Interviewer: An isoleucine on an exposed strand stands out in this site. What does it belong to?

Designer: A putative restriction endonuclease domain-containing protein from Nocardioides sp., or possibly one domain of it. Every structure and binding outcome here is a prediction from a modeled interface, not a measurement.

Interviewer: The target sequence is MGAVTAARSTEPRLTRADLDAMPDDGRRHELLGGSIIVSPSPGFAHQSVVTSMFRLLDAAVPADLRLLPAPFDVALPSGDVVVPDLLVARLSDFTSRDLPAPPVLVVEVLSPSTRRRDLGEKLAAYRDAGVPHYWVVDPDGPHLLAHRLVDGDYPRTDVGPDDTWATDQPFPVSVTPRDLG

The starting design, a 64-residue minibinder, is GPRIVIFYYDDEDVDDLLQMARRMGRALLLNRGQIKTEAEVEKMMNEVDFYDEDGQPVIDLIIN

Predicted structure:
């Protein structure tokens, strides 16, 4: 038995209904660990990396999978609702409004406001949801942290700016982080 | 406990951010059938933090 001190079953949690009731302010709203997280609009460097990664992945994604950029809600089994920068999921798993199943691949691009969350709380949420591949791109450098689900853990491969990383999972693709952005 | 956590840029207008936080707090209380007066919204706003433990600009609206 792990940590026993975390058993606060009576503490209220925010829900998907609470998230859906938030005013439309043009910001990204997520539900993570029972709390609503509101993020500012991303900047140019962030969006440049997302666009480069989109093009790289789109050229390689097989027909039974679909690549989508944010915004698009992903409802995880935990009750978390996240809006990843990029997701790849089985085409058959989508509804018209959201993805109520774990994606095959999630890509998050770091910003100063999200770094701790993307490498901590969100990483844990994706791992626990069974997301097979979680990639984090740091625009500083740039560099890629490629997590892969192995027996409930997320070992990662660190890819430096000038290194080319080739992988067959979730599908064949090669990434040279310097080319992103 | 559960929170509404708003990340913002240093150059954003604080008054606009506070109004946004207030609208979110009001929407939450209304959605849960709890809002009875503006005083309850103001009580929530009195517990707002503007920075996290690392000094990052964050409006942290704590839900009781």
């Amino acid at each position: 038995m792990g940590a026993v001190t975390a058993a606060r079953s009576t503490e209220p949690r925010l829900t998907r209904a609470d998230l859906d009731a938030m005013p439309d302010d043009g910001r990204r709203h997520e539900l993570l660990g029972g709390s609503i997280i509101v993020s500012p609009s991303p900047g140019f460097a962030h969006q440049s990396v997302v666009t480069s990664m989109f093009r790289l992945l789109d050229a390689a994604v097989p027909a039974d999978l679909r690549l989508l950029p944010a915004p698009f809600d992903v409802a995880l089994p935990s009750g978390d609702v996240v809006v990843p920068d990029l997701l790849v999921a089985r085409l058959s798993d989508f509804t018209s409004r959201d993805l109520p199943a774990p994606p095959v691949l999630v890509v998050e691009v770091l910003s100063p406001s999200t770094r701790r969350r993307d490498l901590g709380e969100k990483l844990a949420a994706y791992r626990d949801a069974g997301v097979p591949h979680y990639w984090v791109v740091d625009p500083d450098g740039p560099h890629l942290l490629a997590h892969r689900l192995v027996d409930g853990d997320y070992p990662r491969t660190d890819v430096g700016p000038d290194d080319t990383w080739a992988t067959d999972q979730p599908f064949p693709v090669s990434v040279t982080p310097r080319d992103l952005g | 406990g559960p929170r509404i956590v708003i990340f913002y840029y240093d150059d954003e207008d604080v008054d606009d951010l506070l109004q946004m936080a207030r609208r979110m707090g009001r929407a939450l209380l209304l959605n849960r059938g709890q809002i009875k007066t503006e005083a309850e919204v103001e009580k929530m706003m009195n517990e707002v933090d503007f920075y996290d433990e690392d000094g990052q600009p964050v409006i942290d609206l704590i839900i009781n």

How do they meet?

Designer: The binder's first strand pairs with the target strand around that isoleucine, Ile36. Its helix covers the target's Leu14, Asp18 and Met22, and an acidic binder loop reaches the target's Arg116.

Interviewer: The first trial is G1A. Does it show enhanced predicted affinity over the starting design?

Designer: No, comparable. The binder's terminal Gly1 makes a backbone hydrogen bond to the target's Glu11, while alanine only grazes that residue. The bond seems to be worth little, and glycine stays.

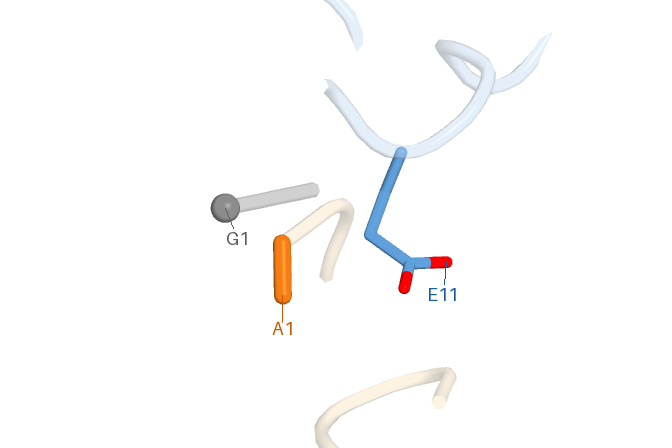
G1A beside the target's Glu11, with the old side chain gray, the new one orange and target residues blue, as in all close-ups. Each close-up shows one of several predicted models, with close polar atoms joined by dashes; a bond that most other predictions lack is treated as absent in the text.

Interviewer: Is the Y8F variant modeled as a weaker or stronger partner?

Designer: Apparently neither. Either ring in this binder loop just brushes the target's Arg27 and Pro40, so the hydroxyl probably has little to do. We keep tyrosine.

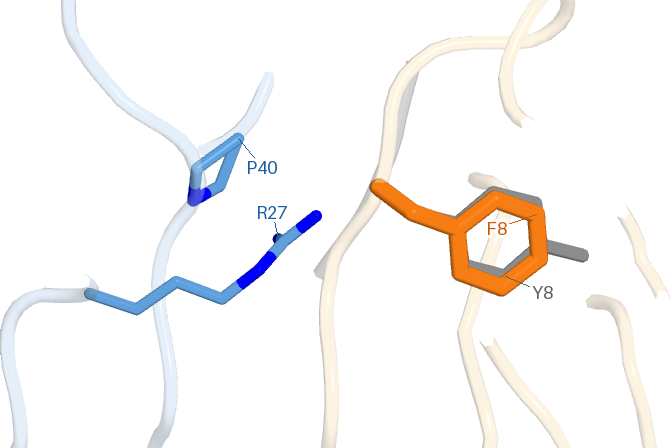
Y8F with the target's Arg27 and Pro40.

Interviewer: Does R3L lose or gain predicted affinity?

Designer: It loses affinity in the model. The binder's Arg3 makes backbone hydrogen bonds with the target's Ser35 and Ile36. Leucine instead lies against the target's Pro12, Arg13 and Leu14, and the pose shifts, with binder residues 4 and 6 taking over the pairing with Ile36. That altered strand register may be the cost, so arginine remains.

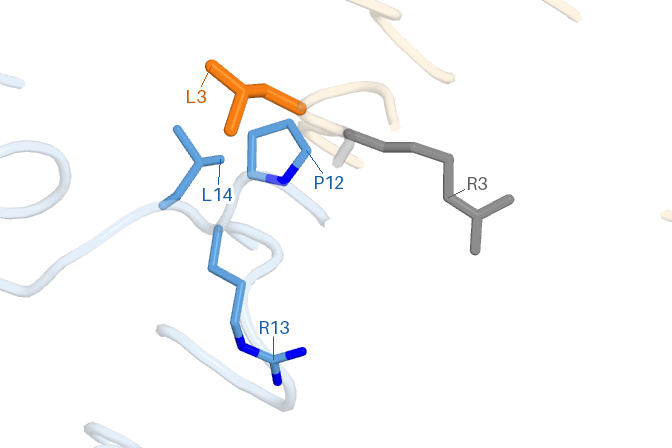
R3L near the target's Pro12, Arg13 and Leu14, with the old binder laid onto the new pose.

Interviewer: Is D54Q expected to make the binder bind better?

Designer: No, predicted binding stays about the same. The binder's Asp54 forms a salt bridge with the target's Arg116, and neutral glutamine simply rests against it. The binder's Asp52 also pairs with that arginine, which may cushion the loss. The mutation is not kept.

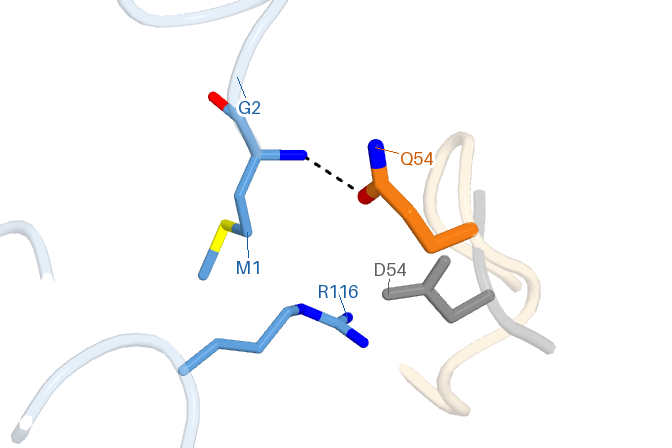
D54Q with the target's Arg116, Met1 and Gly2.

Interviewer: Does N31W enhance computed affinity?

Designer: No, it is greatly diminished in the prediction. Asn31, on the binder's helix, hydrogen-bonds to the target's Asp18 and touches its Ala21. With tryptophan, no reliable pose emerges. The big ring plausibly cannot fit between the two helices, and we discard it.

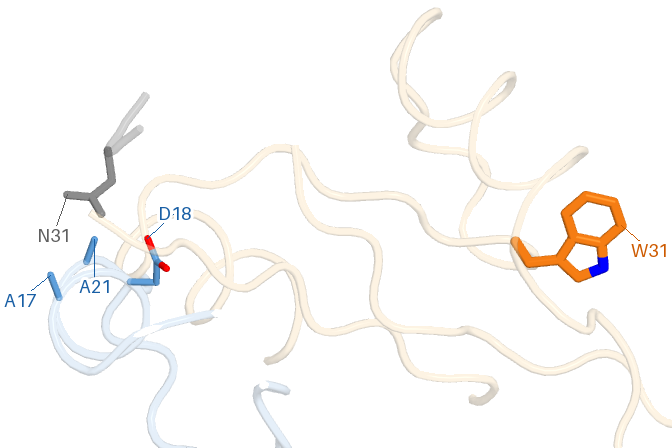
N31W laid onto the earlier design's pose, near the target's Ala17, Asp18 and Ala21.

Interviewer: Does L28P give a weaker or stronger partner in the model?

Designer: Much weaker, it appears. The binder's Leu28 nestles against the target's Leu14 and Asp18, whereas the proline variant has no trustworthy placement. Proline lacks the backbone NH a helix needs, so it probably distorts the helix as well as removing packing. Leucine stays.

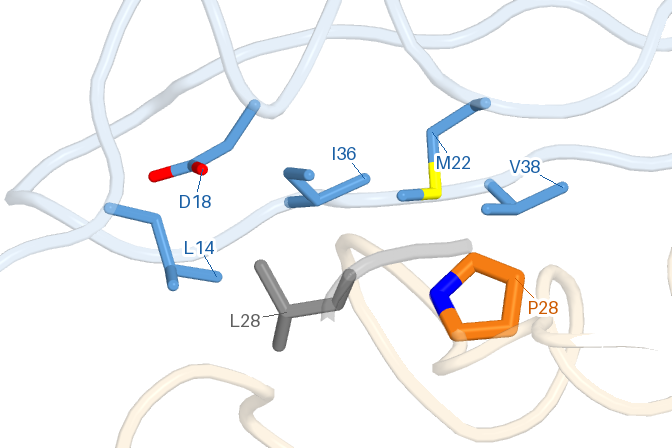
L28P laid onto the earlier design's pose, with the target's Leu14, Asp18, Met22, Ile36 and Val38.

Interviewer: With I4A, is predicted affinity lost or gained?

Designer: The model says it is lost. Ile4, on the binder's first strand, packs against the target's Ile36. Alanine gives up that packing and the pose moves, with binder residues 4 and 6 pairing with Ile36 in place of 3 and 5. A larger side chain seems to hold the strand in register, so alanine is dropped.

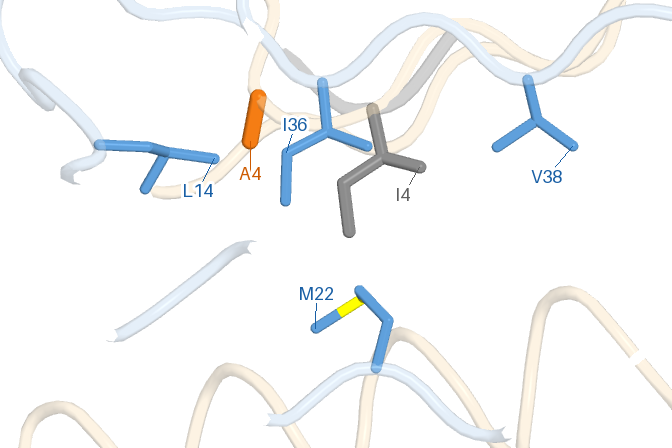
I4A among the target's Leu14, Met22, Ile36 and Val38.

Interviewer: Does I4L improve modeled binding?

Designer: Yes, predicted binding goes up. Leucine still touches the target's Ile36, so the visible changes lie nearby. The binder's Leu28 trades the target's Leu14 for Met22 and Ile36, and the binder's Met24 reaches the target's Asp25. Leucine branches farther from the backbone than isoleucine, which may let the helix settle more snugly. This becomes the best design so far.

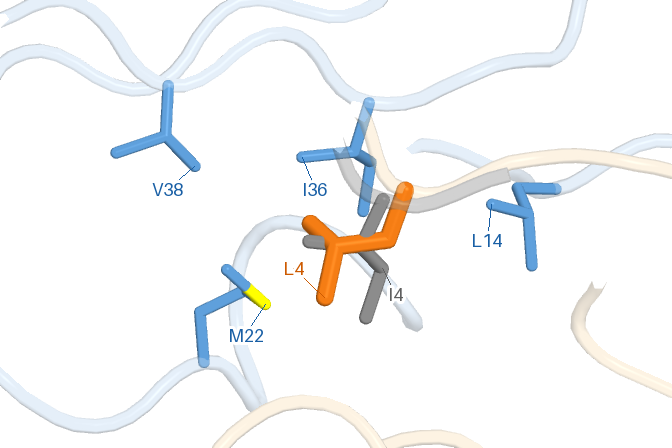
I4L among the target's Leu14, Met22, Ile36 and Val38.

Interviewer: Does adding I63F enhance predicted affinity over that design?

Designer: No, the computed affinity is diminished. Ile63, on the binder's second strand, leans on the target's Leu14, while phenylalanine finds no lasting target contact. The rigid ring presumably cannot take the same position, so isoleucine is retained.

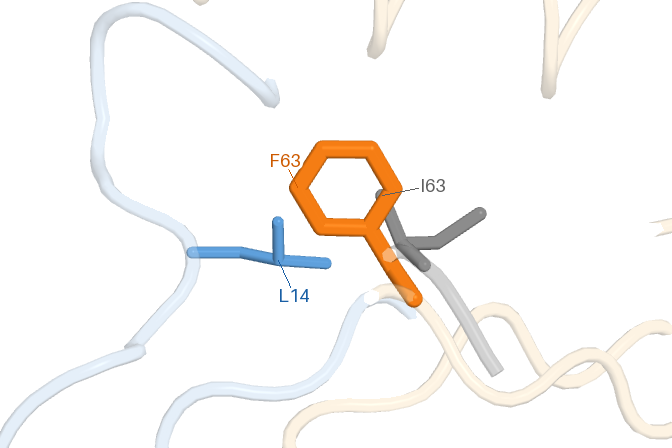
I63F near the target's Leu14.

Interviewer: Is the N31Q variant predicted to be a weaker or stronger partner?

Designer: Apparently neither. Glutamine loses the hydrogen bond to the target's Asp18 but lies against both Asp18 and Ala21. Taken with the tryptophan result, this suggests that modest size matters more here than that bond. We stay with asparagine.

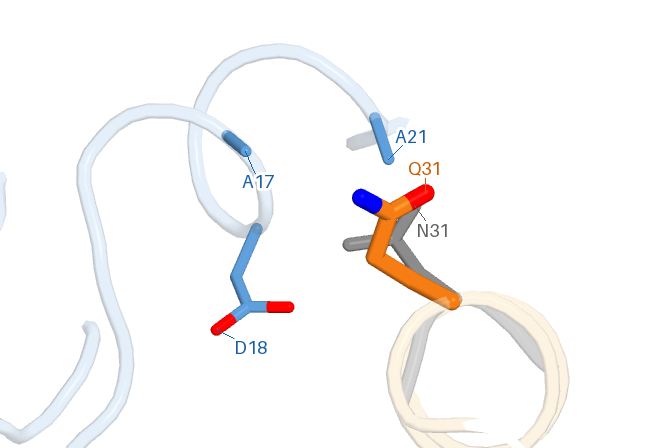
N31Q with the target's Ala17, Asp18 and Ala21.

Interviewer: Does L4V lose or gain computed affinity against the best design so far?

Designer: It is predicted to lose affinity. Valine still meets the target's Ile36, but the binder's Leu28 no longer does, and the binder's Met24 and Arg32 lose packing too. Being shorter and branched near the backbone, valine probably supports this cluster less well. Leucine stays.

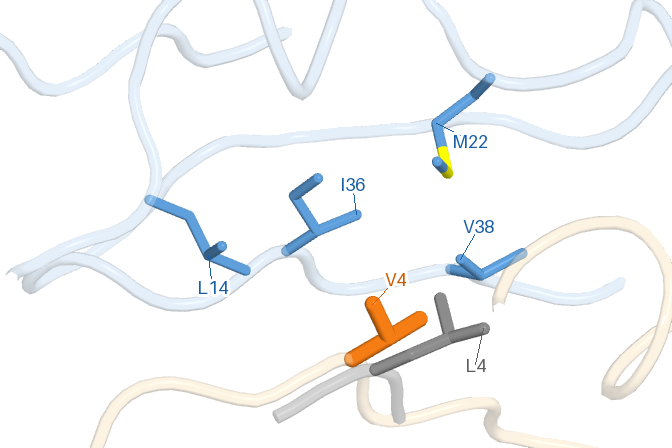
L4V among the target's Leu14, Met22, Ile36 and Val38.

Interviewer: Does P2Y make for better predicted binding?

Designer: Yes, modeled binding goes up. At the start of the binder's strand, proline and tyrosine both lie against the target's Pro12 and Leu14, but the broad ring may cover them more fully. The binder's Ala27 now meets the target's Ala21 and its Leu28 regains Leu14, although its Leu4 slips off Ile36 and its Met24 off Asp25. The best design so far now carries P2Y and I4L.

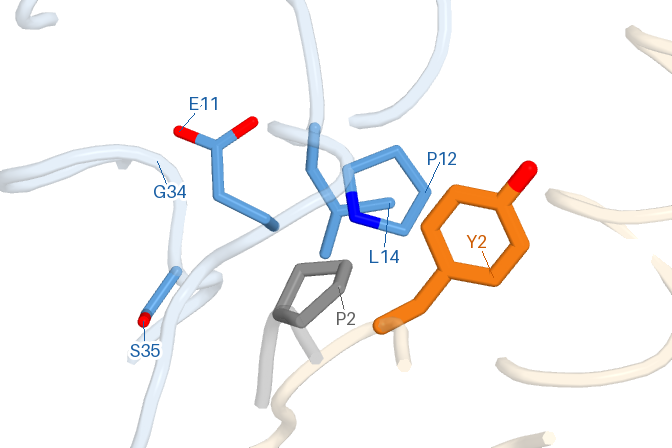
P2Y with the target's Glu11, Pro12, Leu14, Gly34 and Ser35.

Interviewer: Does Y9K enhance affinity in the model?

Designer: No, predicted affinity is sharply diminished. In this binder loop, lysine, like tyrosine, touches the target's Pro40 and hydrogen-bonds to the backbone of its Ser41, so those contacts don't explain the drop. An aromatic face may suit proline better than a flexible charged chain does, and the binder's Glu53 also loses a salt bridge to the target's Arg116. We keep tyrosine.

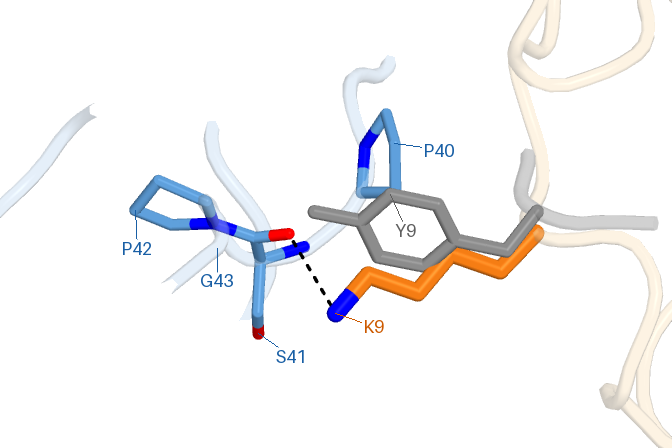
Y9K beside the target's Pro40, Ser41, Pro42 and Gly43.

Interviewer: Does D10E give a weaker or stronger modeled partner?

Designer: Neither, it seems. This binder loop position has no stable target contact with either acid, and the charge is unchanged. Aspartate stays.

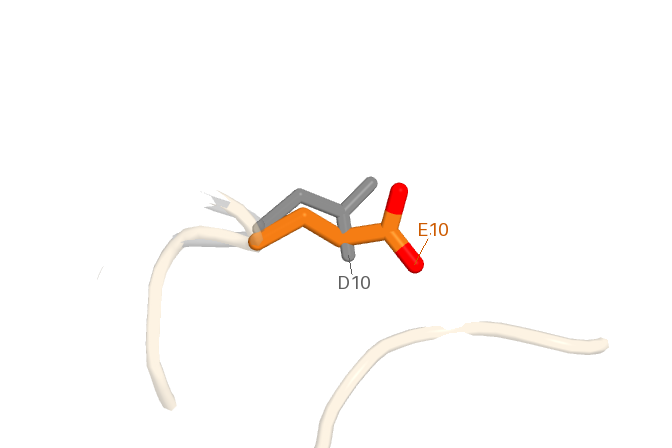
D10E, with no target residue close enough to be drawn.

Interviewer: Is E47Y expected to lose or gain affinity?

Designer: It loses a great deal in the prediction. The binder's Glu47 sits in a loop without a steady target contact, and tyrosine merely skims the target's Glu11. Elsewhere, the binder's Met20, Ala27 and Leu28 lose packing, and its Arg3 comes near the target's like-charged Arg8. The damage is probably indirect, and the mutation is set aside.

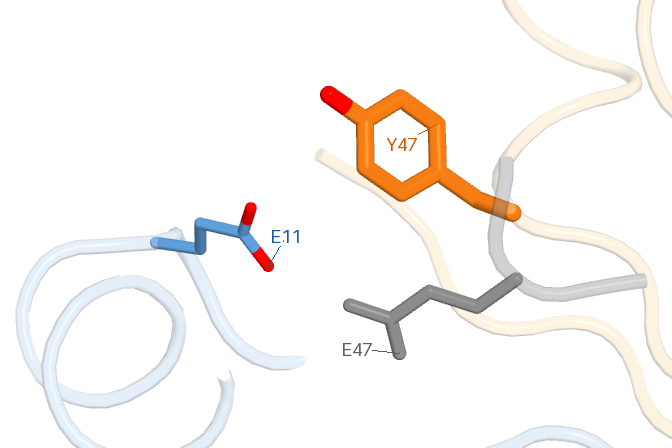
E47Y near the target's Glu11, with the old binder laid onto the new pose.

Interviewer: Does I35Q help the binder bind better in the model?

Designer: No, it is predicted to bind worse. Neither residue at this binder loop position keeps a target contact, so the interface offers no explanation. Isoleucine might support the binder's own fold, and it remains.

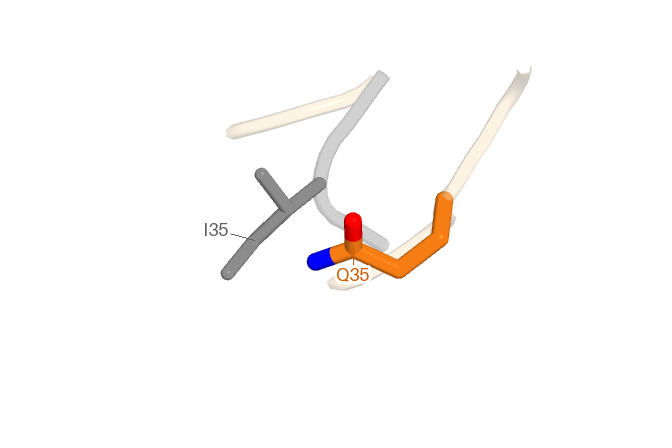
I35Q, with no target residue near enough to show.

Interviewer: Does D16E show enhanced predicted affinity?

Designer: No, comparable. On this part of the binder's helix, neither acid engages the target steadily, so the extra length probably matters little. We leave it as aspartate.

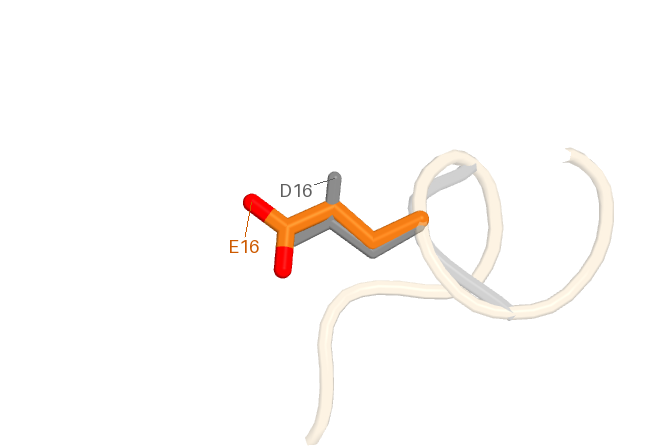
D16E, with no target residue within drawing range.

Interviewer: Is the L28Y variant computed to be a weaker or stronger partner?

Designer: Far weaker, it appears. The binder's Leu28 rests on the target's Leu14, and with tyrosine the model finds no convincing pose. A bulky ring with a polar tip probably overfills this hydrophobic spot. Given the proline result too, the position seems to need both a snug fit and helix compatibility. Leucine stays.

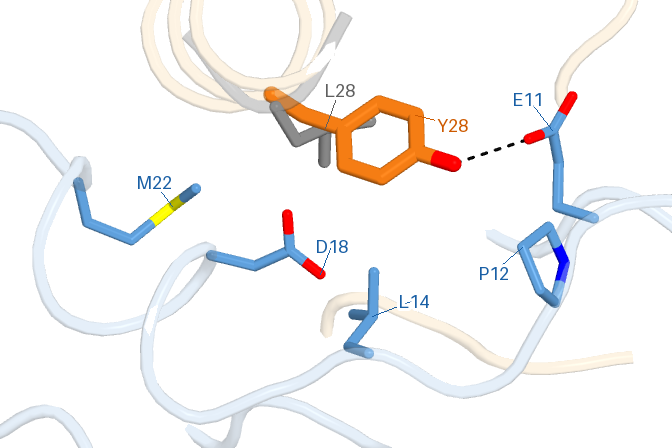
L28Y with the target's Glu11, Pro12, Leu14, Asp18 and Met22.

Interviewer: Which design is best overall?

Designer: The one with I4L and P2Y. Its predicted binding is far better than the starting design's, and its modeled interface is confident. Its sequence is GYRLVIFYYDDEDVDDLLQMARRMGRALLLNRGQIKTEAEVEKMMNEVDFYDEDGQPVIDLIIN

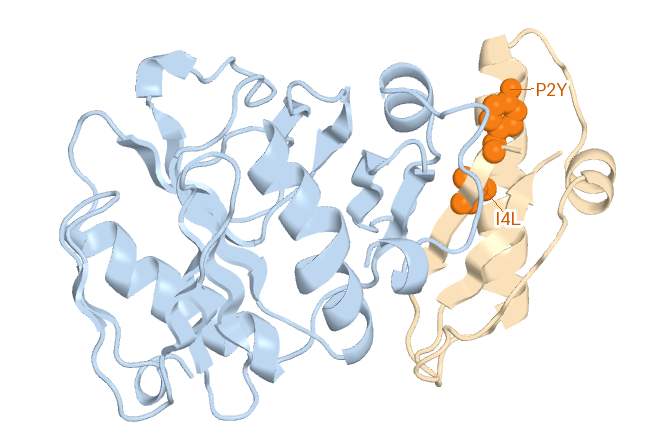
The whole final complex, with the target pale blue, the binder pale orange and the side chains that differ from the start as orange spheres.

Interviewer: So what does this target want from a binder?

Designer: The predictions favor a strand held in register, with the binder's Arg3, Val5 and Phe7 pairing along the target's Ile36 and Val38. Around it they favor fitted hydrophobic side chains: tyrosine at binder position 2 over the target's Pro12 and Leu14, leucine at 4 and 28, isoleucine at 63, and tyrosine at 9 against the target's Pro40.

Position 31 suits a modest polar residue near the target's Asp18. Salt bridges to the target's Asp18, Arg27 and Arg116 complete the modeled interface, though the one from the binder's Asp54 appears dispensable.

The predictions disfavor shrinking position 4, leucine at 3, lysine at 9, proline at 28, and bulky rings at 28, 31 or 63. They also favor leaving the binder's Ile35 and Glu47 in place, since even residues with no steady target contact can matter.